# Fitting a two-helix minibinder to a HEPN domain

How do you cover an oily patch that has charged side chains crowded around it? This site on a HEPN domain-containing protein from Methylobacterium mixes prolines and other nonpolar residues with arginines and glutamates, which are costly to bury without partners.

Target sequence: MSGASDPGDWIEKARQDARSARRLLADPPELEDAAFHVHQAVEKAAKALLVADGIRYPRGRGAGHDLVALARLIPTTHPLHAPASRLSDLTPWATAFRYPVDDPLTSEPLPTTEEIVRRLVETEMFVEAVARQVGATR

Starting binder: SKEELEKKIQALMIELDSLFDMAEKVAELMEDPKLKEKAEKAIAIIKDAVNKVMDKIFETQKKLKKAQ

Structure prediction before any mutation:
């Protein structure tokens, strides 16, 4: 049974999302779903970091998708604050592509395969860096 | 000194962010099939460097706590 109070369980879920994103980028790619899973991997790795440091984050419906809010909870003295802040611009990837839009001129642009691969590499590094930090501080 | 340890942590944090930026830029090369294997190897080296920098930050933070 996984618990939201266990940083290791969050890390394993983040790894699962990163693997799913990589599989979704295989030919033929599913770019919207891959982007969603990249976002989810970041969210869960950020939560693992916060849980490990005893920092509470908003919970409930819709809470936690805002990667900017999660990154801001990480102390600026934490070595992974800057990497988390860098990844926080992926916040739109949680929801932006799930539904047709009313006005295509104002919609979030669909990321390219290349952009998703680039951000996935960054995300994979972040997930594993969080895993190492959690293990080193315990 | 306490000031020296704080400066070392700051420099290491800058180095860490640079390594993440470098990995992102190297990942752009993966779209070229001729470069993909080399890019993957370079990213693995960058990941190892990240681990070493994080260990140095942790060690320096421990020293800082003892100096306080």
């Amino acid at each position: 049974m996984s618990g939201a109070s266990d940083p290791g369980d969050w890390i394993e879920k983040a790894r699962q999302d990163a693997r799913s994103a990589r599989r979704l980028l295989a030919d033929p790619p599913e770019l919207e779903d891959a982007a969603f899973h990249v976002h989810q991997a970041v969210e869960k790795a950020a939560k693992a970091l916060l849980v490990a440091d005893g920092i509470r984050y908003p919970r409930g419906r819709g809470a936690g998708h805002d990667l900017v809010a999660l990154a801001r909870l990480i102390p600026t003295t934490h070595p992974l604050h800057a990497p988390a802040s860098r990844l926080s611009d992926l916040t739109p990837w949680a929801t932006a592509f799930r539904y047709p839009v009313d006005d295509p001129l104002t919609s979030e642009p669909l990321p390219t395969t290349e952009e998703i691969v680039r951000r996935l590499v960054e995300t994979e590094m972040f997930v594993e860096a969080v895993a190492r930090q959690v293990g080193a501080t315990r | 000194s306490k000031e020296e340890l704080e400066k070392k942590i700051q420099a290491l944090m800058i180095e860490l962010d640079s390594l993440f930026d470098m990995a992102e830029k190297v990942a752009e090369l993966m779209e070229d099939p001729k470069l993909k294997e080399k890019a993957e190897k370079a990213i693995a080296i960058i990941k190892d460097a990240v681990n070493k920098v994080m260990d140095k930050i942790f060690e320096t933070q421990k020293k800082l706590k003892k100096a306080q």

All structures and changes in binding described here were predicted, and none was measured. Each design was made from the best one so far, the incumbent, and compared with it.

## The first helix and the target's prolines

The first design was F20V/E31K. Binder Phe20 had rested on target Pro83, Met125 and Phe126, while binder Glu31 lay against the like-charged target Glu114. Predicted affinity fell sharply. No reliable pose emerged; losing the ring may have hollowed out the interface, but the two swaps were not separated.

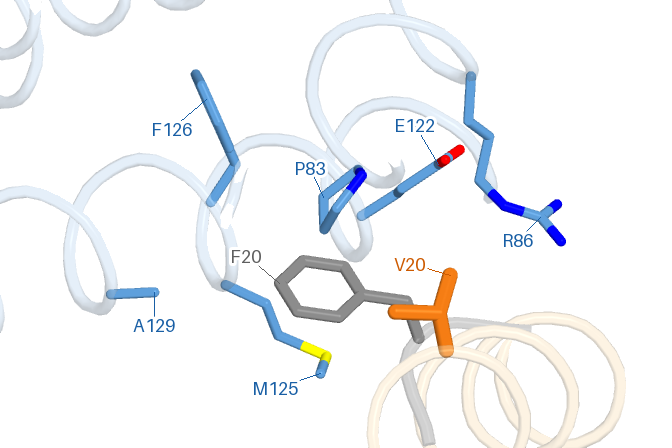
F20V overlaid on the earlier pose near target Pro83, Met125 and Phe126, with the old side chain gray, the new one orange and target residues blue. Here and below, any dashes link polar atoms that lie close in one sampled model; a bond that most other predictions lack is treated as absent in the text.

D21E lengthened a binder aspartate that formed a salt bridge with target Arg86. The prediction barely moved, and the incumbent stayed. The glutamate found no lasting partner, suggesting that this bridge was dispensable.

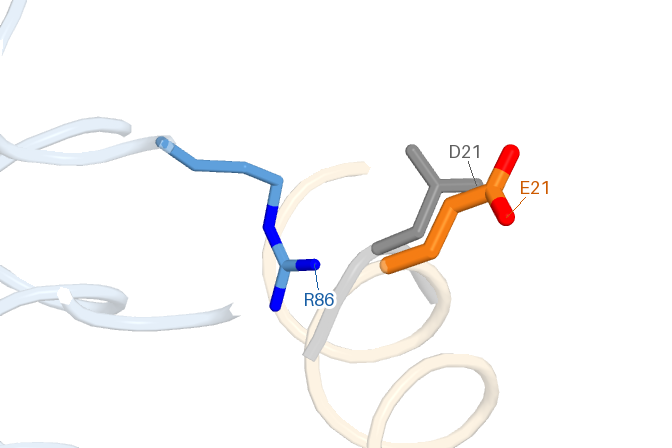
D21E beside target Arg86.

L16Y replaced a binder leucine lying against Pro79 in a target loop. It was predicted to bind far worse. Tyrosine reached target Leu80 and Pro83 as well, but may have paid heavily for bringing a hydroxyl into nonpolar surroundings.

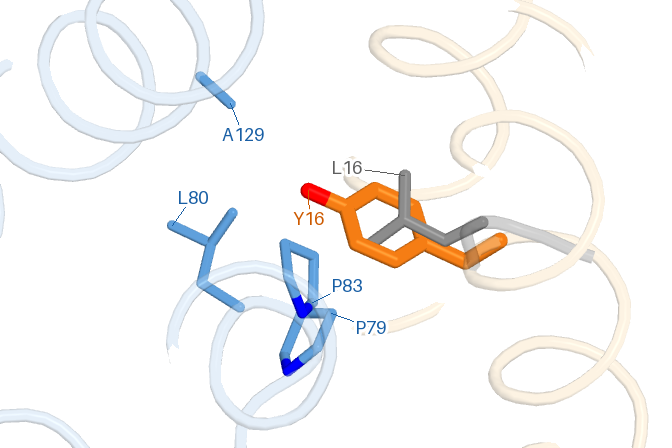
L16Y with target Pro79, Leu80 and Pro83.

F20Y/I57T altered the binder's central phenylalanine and its second-helix Ile57, which touched target Pro79. The pair came out far behind in the prediction. The binder adopted a different pose, with its Tyr20 on target Arg59 and its Thr57 disengaged. Added polarity at either position could have disfavored the original arrangement.

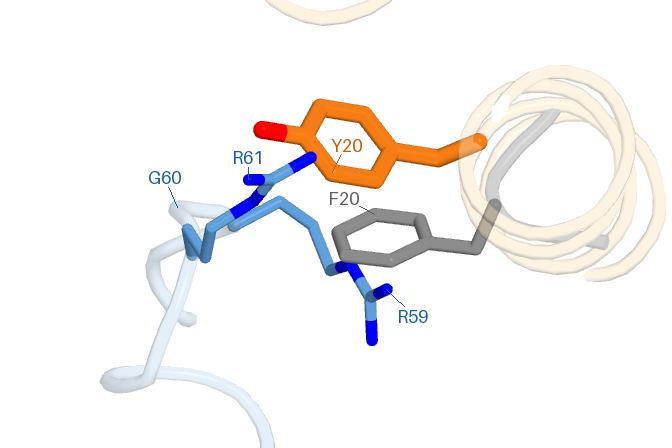
F20Y near target Arg59, Gly60 and Arg61, with the old binder overlaid on the new pose.

## The flanking arginines and the patch between them

In A27S/N51G, the outgoing alanine had touched target Arg118 and Val121, and the asparagine target Arg132. The swaps were predicted to improve binding, and both were kept. Serine stayed against Arg118, the glycine backbone hydrogen-bonded to Arg132, and binder Glu31 gained a salt bridge to Arg118. The arginines may have been better accommodated, though neither swap can be credited alone.

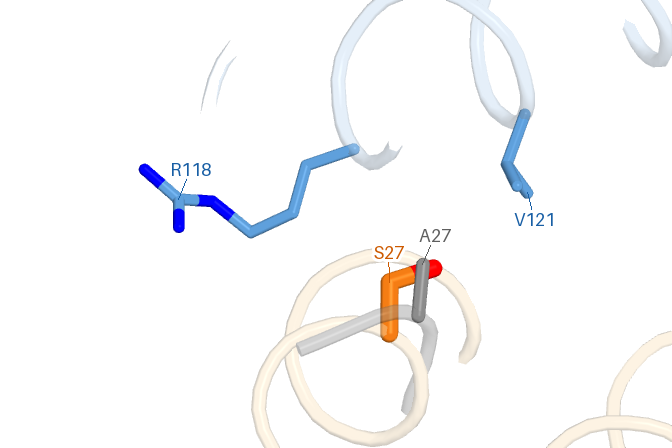
A27S with target Arg118 and Val121.

E28Y exchanged a first-helix glutamate that leaned on target Arg118. Predicted affinity rose, making this the incumbent. Tyrosine met the same arginine, and its ring plausibly offered a broader surface for the flat, positive guanidinium group.

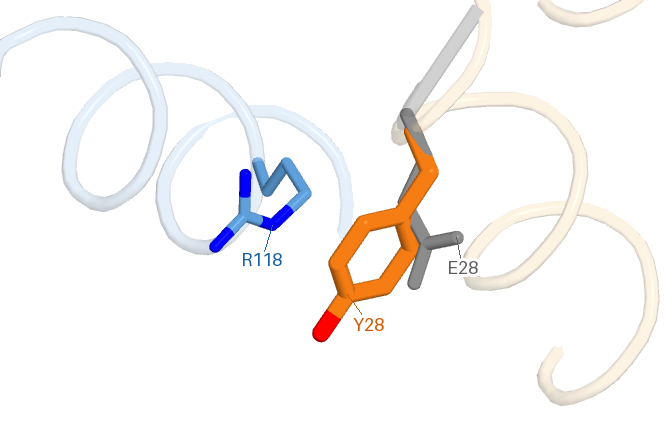
E28Y beside target Arg118.

L16F returned to the binder leucine on target Pro79. It finished about level in the prediction and was not kept. Phenylalanine added contact with target Leu80, and its tolerance suggested that tyrosine's problem had been the hydroxyl rather than the ring.

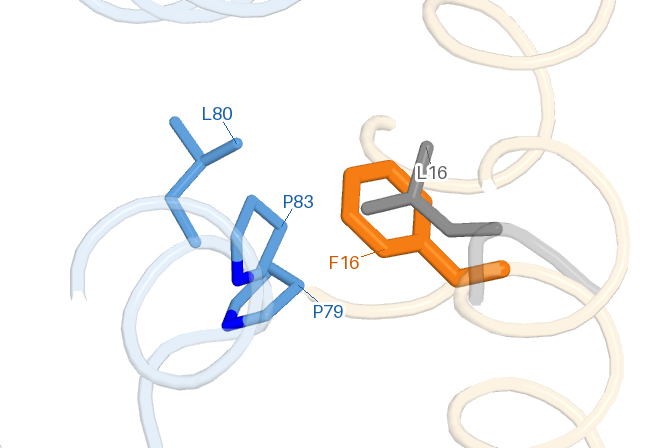
L16F with target Pro79, Leu80 and Pro83.

S27P/E31Q changed two binder partners of target Arg118, the serine touching it and the glutamate bridging to it. The design was predicted to bind much worse. Proline contacted target Arg118 and Val121, while glutamine hydrogen-bonded to target Glu114 and gave up the bridge. Either that loss or proline's disruption of helical hydrogen bonding could have been responsible.

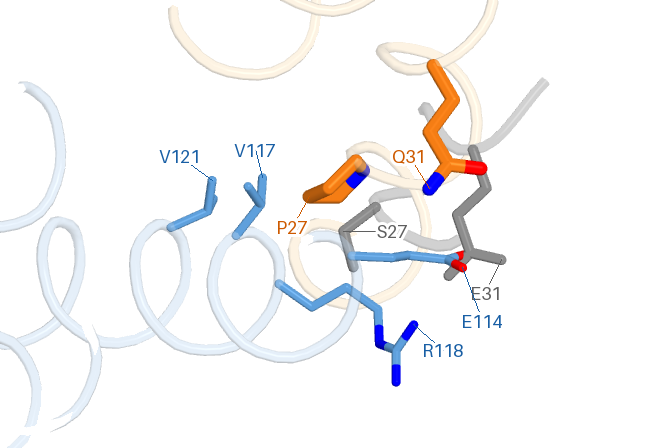
S27P/E31Q with target Glu114, Val117, Arg118 and Val121.

M30V shortened a first-helix methionine that only grazed target Val117 and Val121. It came out behind in the prediction. Valine brushed Val117 alone. Such faint contacts hardly explained the result, although valine's lower helix propensity may have mattered.

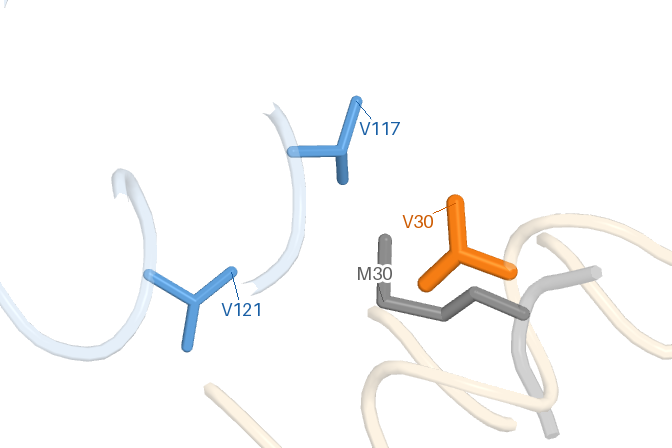
M30V near target Val117 and Val121.

On the binder's second helix, D55Y replaced an aspartate salt-bridged to target Arg132. Predicted affinity fell steeply. Tyrosine made no consistent contact, so a useful charge pair had apparently been traded for nothing. An aromatic ring did not suit every position beside an arginine.

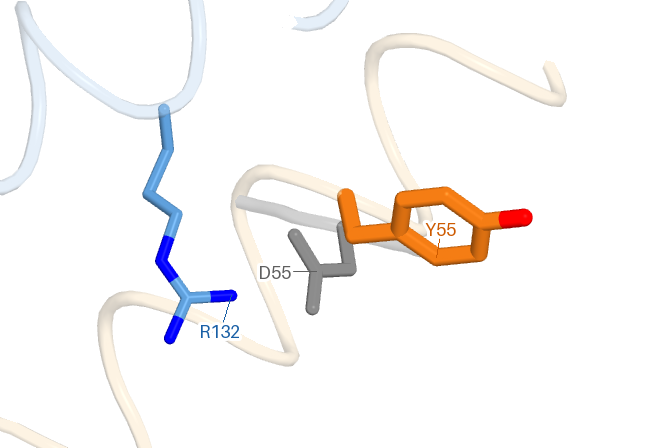
D55Y beside target Arg132.

S27E put an acid in place of the binder serine touching target Arg118. This was predicted to impair binding. Glutamate bridged to target Arg22 and met Val117 and Val121, but binder Tyr28 and Glu31 lost their interactions with Arg118. The new bridge probably cost more than it supplied.

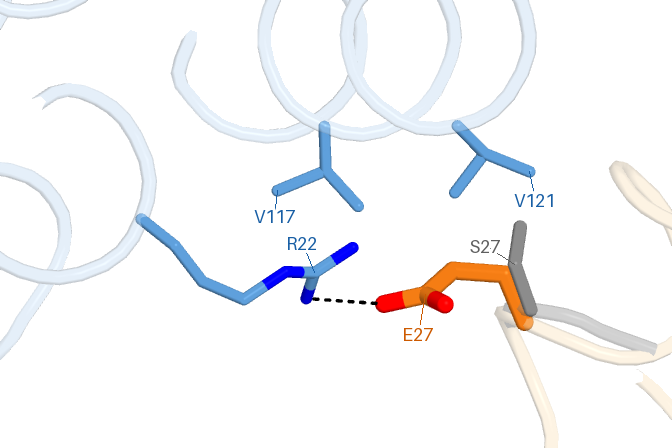
S27E with target Arg22, Val117 and Val121, the old binder overlaid on the new pose.

E31V swapped the binder glutamate that lay against target Glu114 and paired with Arg118. The prediction put it behind the incumbent. Valine retained only the Glu114 contact, suggesting that the salt bridge outweighed any repulsion between the acids.

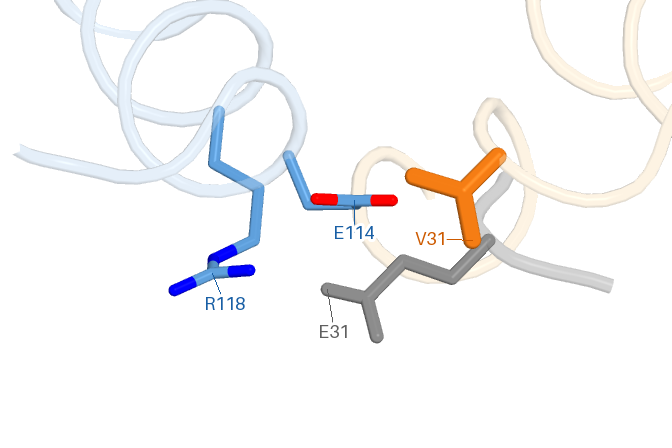
E31V with target Glu114 and Arg118.

## The target's loop and its neighboring helices

L16I changed the branching of the binder leucine on target Pro79. Predicted binding was essentially unchanged, and leucine stayed. Isoleucine merely skimmed target Pro79, Leu80 and Pro83, so nonpolar character seemed to matter more here than exact shape.

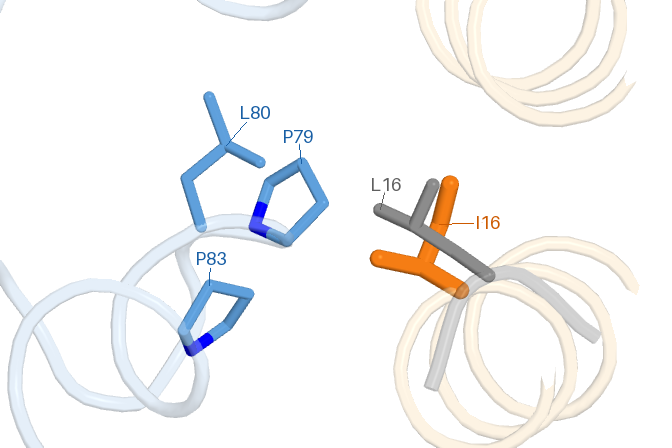
L16I with target Pro79, Leu80 and Pro83.

I14K added charge at a first-helix position with no regular target contact. The prediction was roughly a tie, and the swap was dropped. Lysine did not engage the target either, which likely explained the indifference.

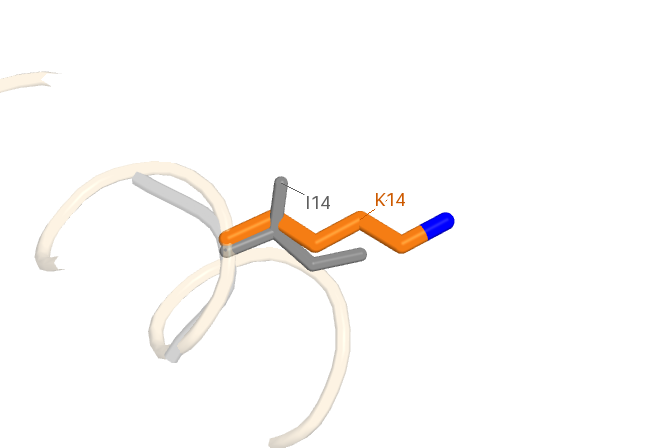
I14K, with no target residue near enough to draw.

M13A trimmed a binder methionine resting on target Pro79. It came out ahead in the prediction and was carried forward. Alanine still touched Pro79, binder Ile9 joined it, and binder Gln10 hydrogen-bonded to the backbone of target Thr77. Binder Asp17 also bridged to target Arg86. The smaller side chain probably let the helix settle against the loop.

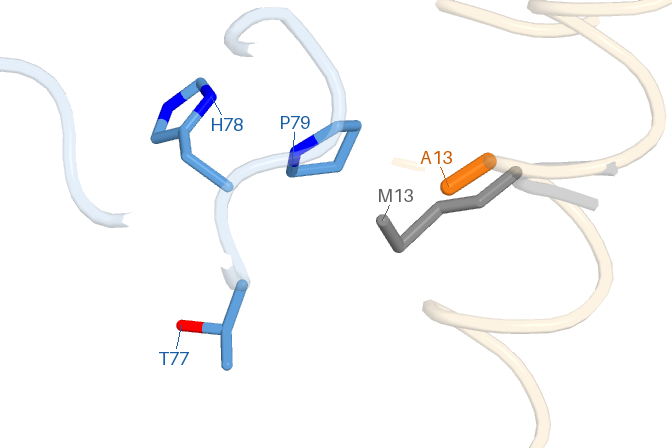
M13A with target Thr77, His78 and Pro79.

Q10T/A23S changed that hydrogen-bonding glutamine and a binder alanine on target Met125. Predicted affinity held about steady, and neither swap was kept. Serine preserved the Met125 contact, while the hydrogen bond and binder Ile9's loop contact disappeared. Those may have been minor contributors, unless the swaps offset each other.

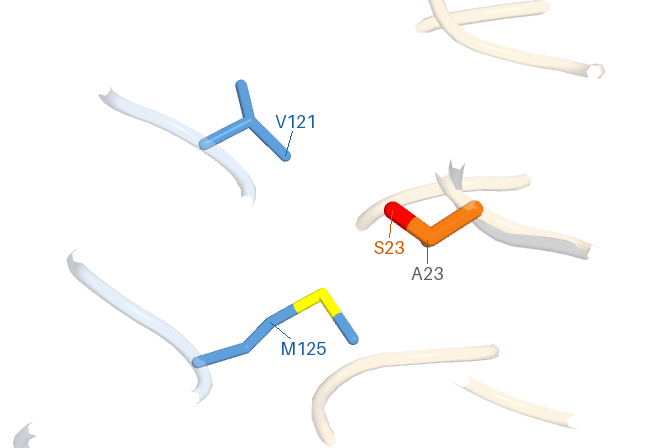
A23S with target Val121 and Met125.

L16Q placed an amide where the binder leucine met target Pro79. It was predicted to impair binding severely. Glutamine hydrogen-bonded to the Pro79 backbone, but binder Ile9 and Gln10 lost hold of the loop. As with tyrosine, stripping water from a polar group was a likely cost.

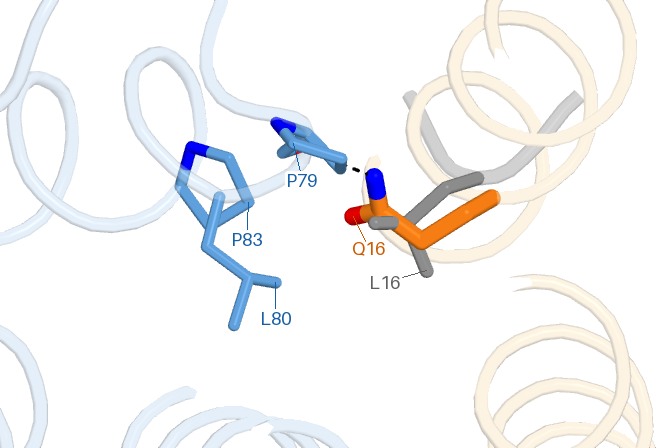
L16Q with target Pro79, Leu80 and Pro83.

M54E replaced a second-helix methionine spanning target Leu80, Ala129, Arg132 and Gln133. Predicted affinity fell. Glutamate kept Ala129 and formed a salt bridge with Arg132, which apparently could not repay the lost nonpolar coverage.

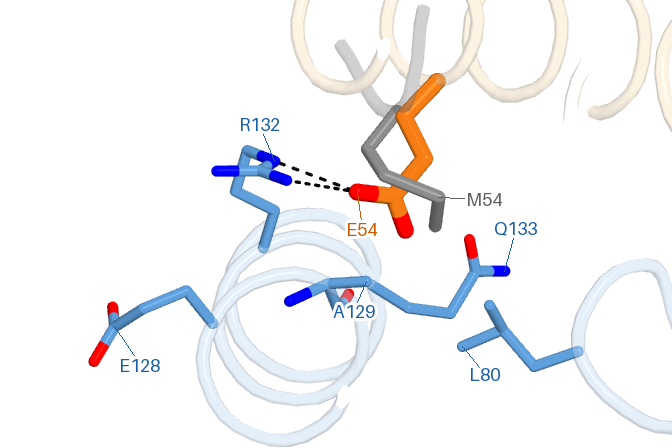
M54E with target Leu80, Ala129, Arg132 and Gln133.

## The whole interface

The best design carried M13A/A27S/E28Y/N51G and was predicted to bind far better than the starting binder, with a confidently modelled interface.

Final binder: SKEELEKKIQALAIELDSLFDMAEKVSYLMEDPKLKEKAEKAIAIIKDAVGKVMDKIFETQKKLKKAQ

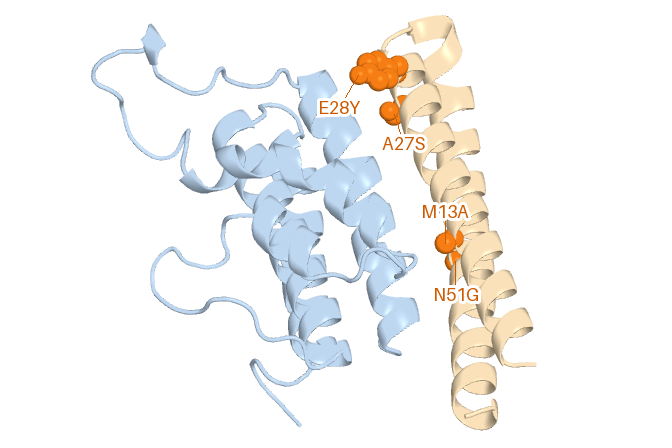
The final complex, with the target pale blue, the binder pale orange and side chains that differ from the start as orange spheres.

The predictions favored a nonpolar center: binder Phe20 over target Pro83, Met125 and Phe126, binder Met54 across Leu80 and Ala129, and leucine, isoleucine or phenylalanine at binder position 16. Beside target Pro79, a small alanine at binder position 13 was preferred to methionine.

At the rim, they favored binder Tyr28 and Glu31 on target Arg118, and binder Asp55 on target Arg132. The binder's small Ser27 and Gly51 were supported only as a pair.

The swaps to avoid, by these predictions, were polar groups at binder position 16, glutamate at 27 or 54, valine at 30, and removal of the acids at 31 or 55. Altering binder Phe20 or putting proline at 27 also looked risky, although each was tried only alongside another swap.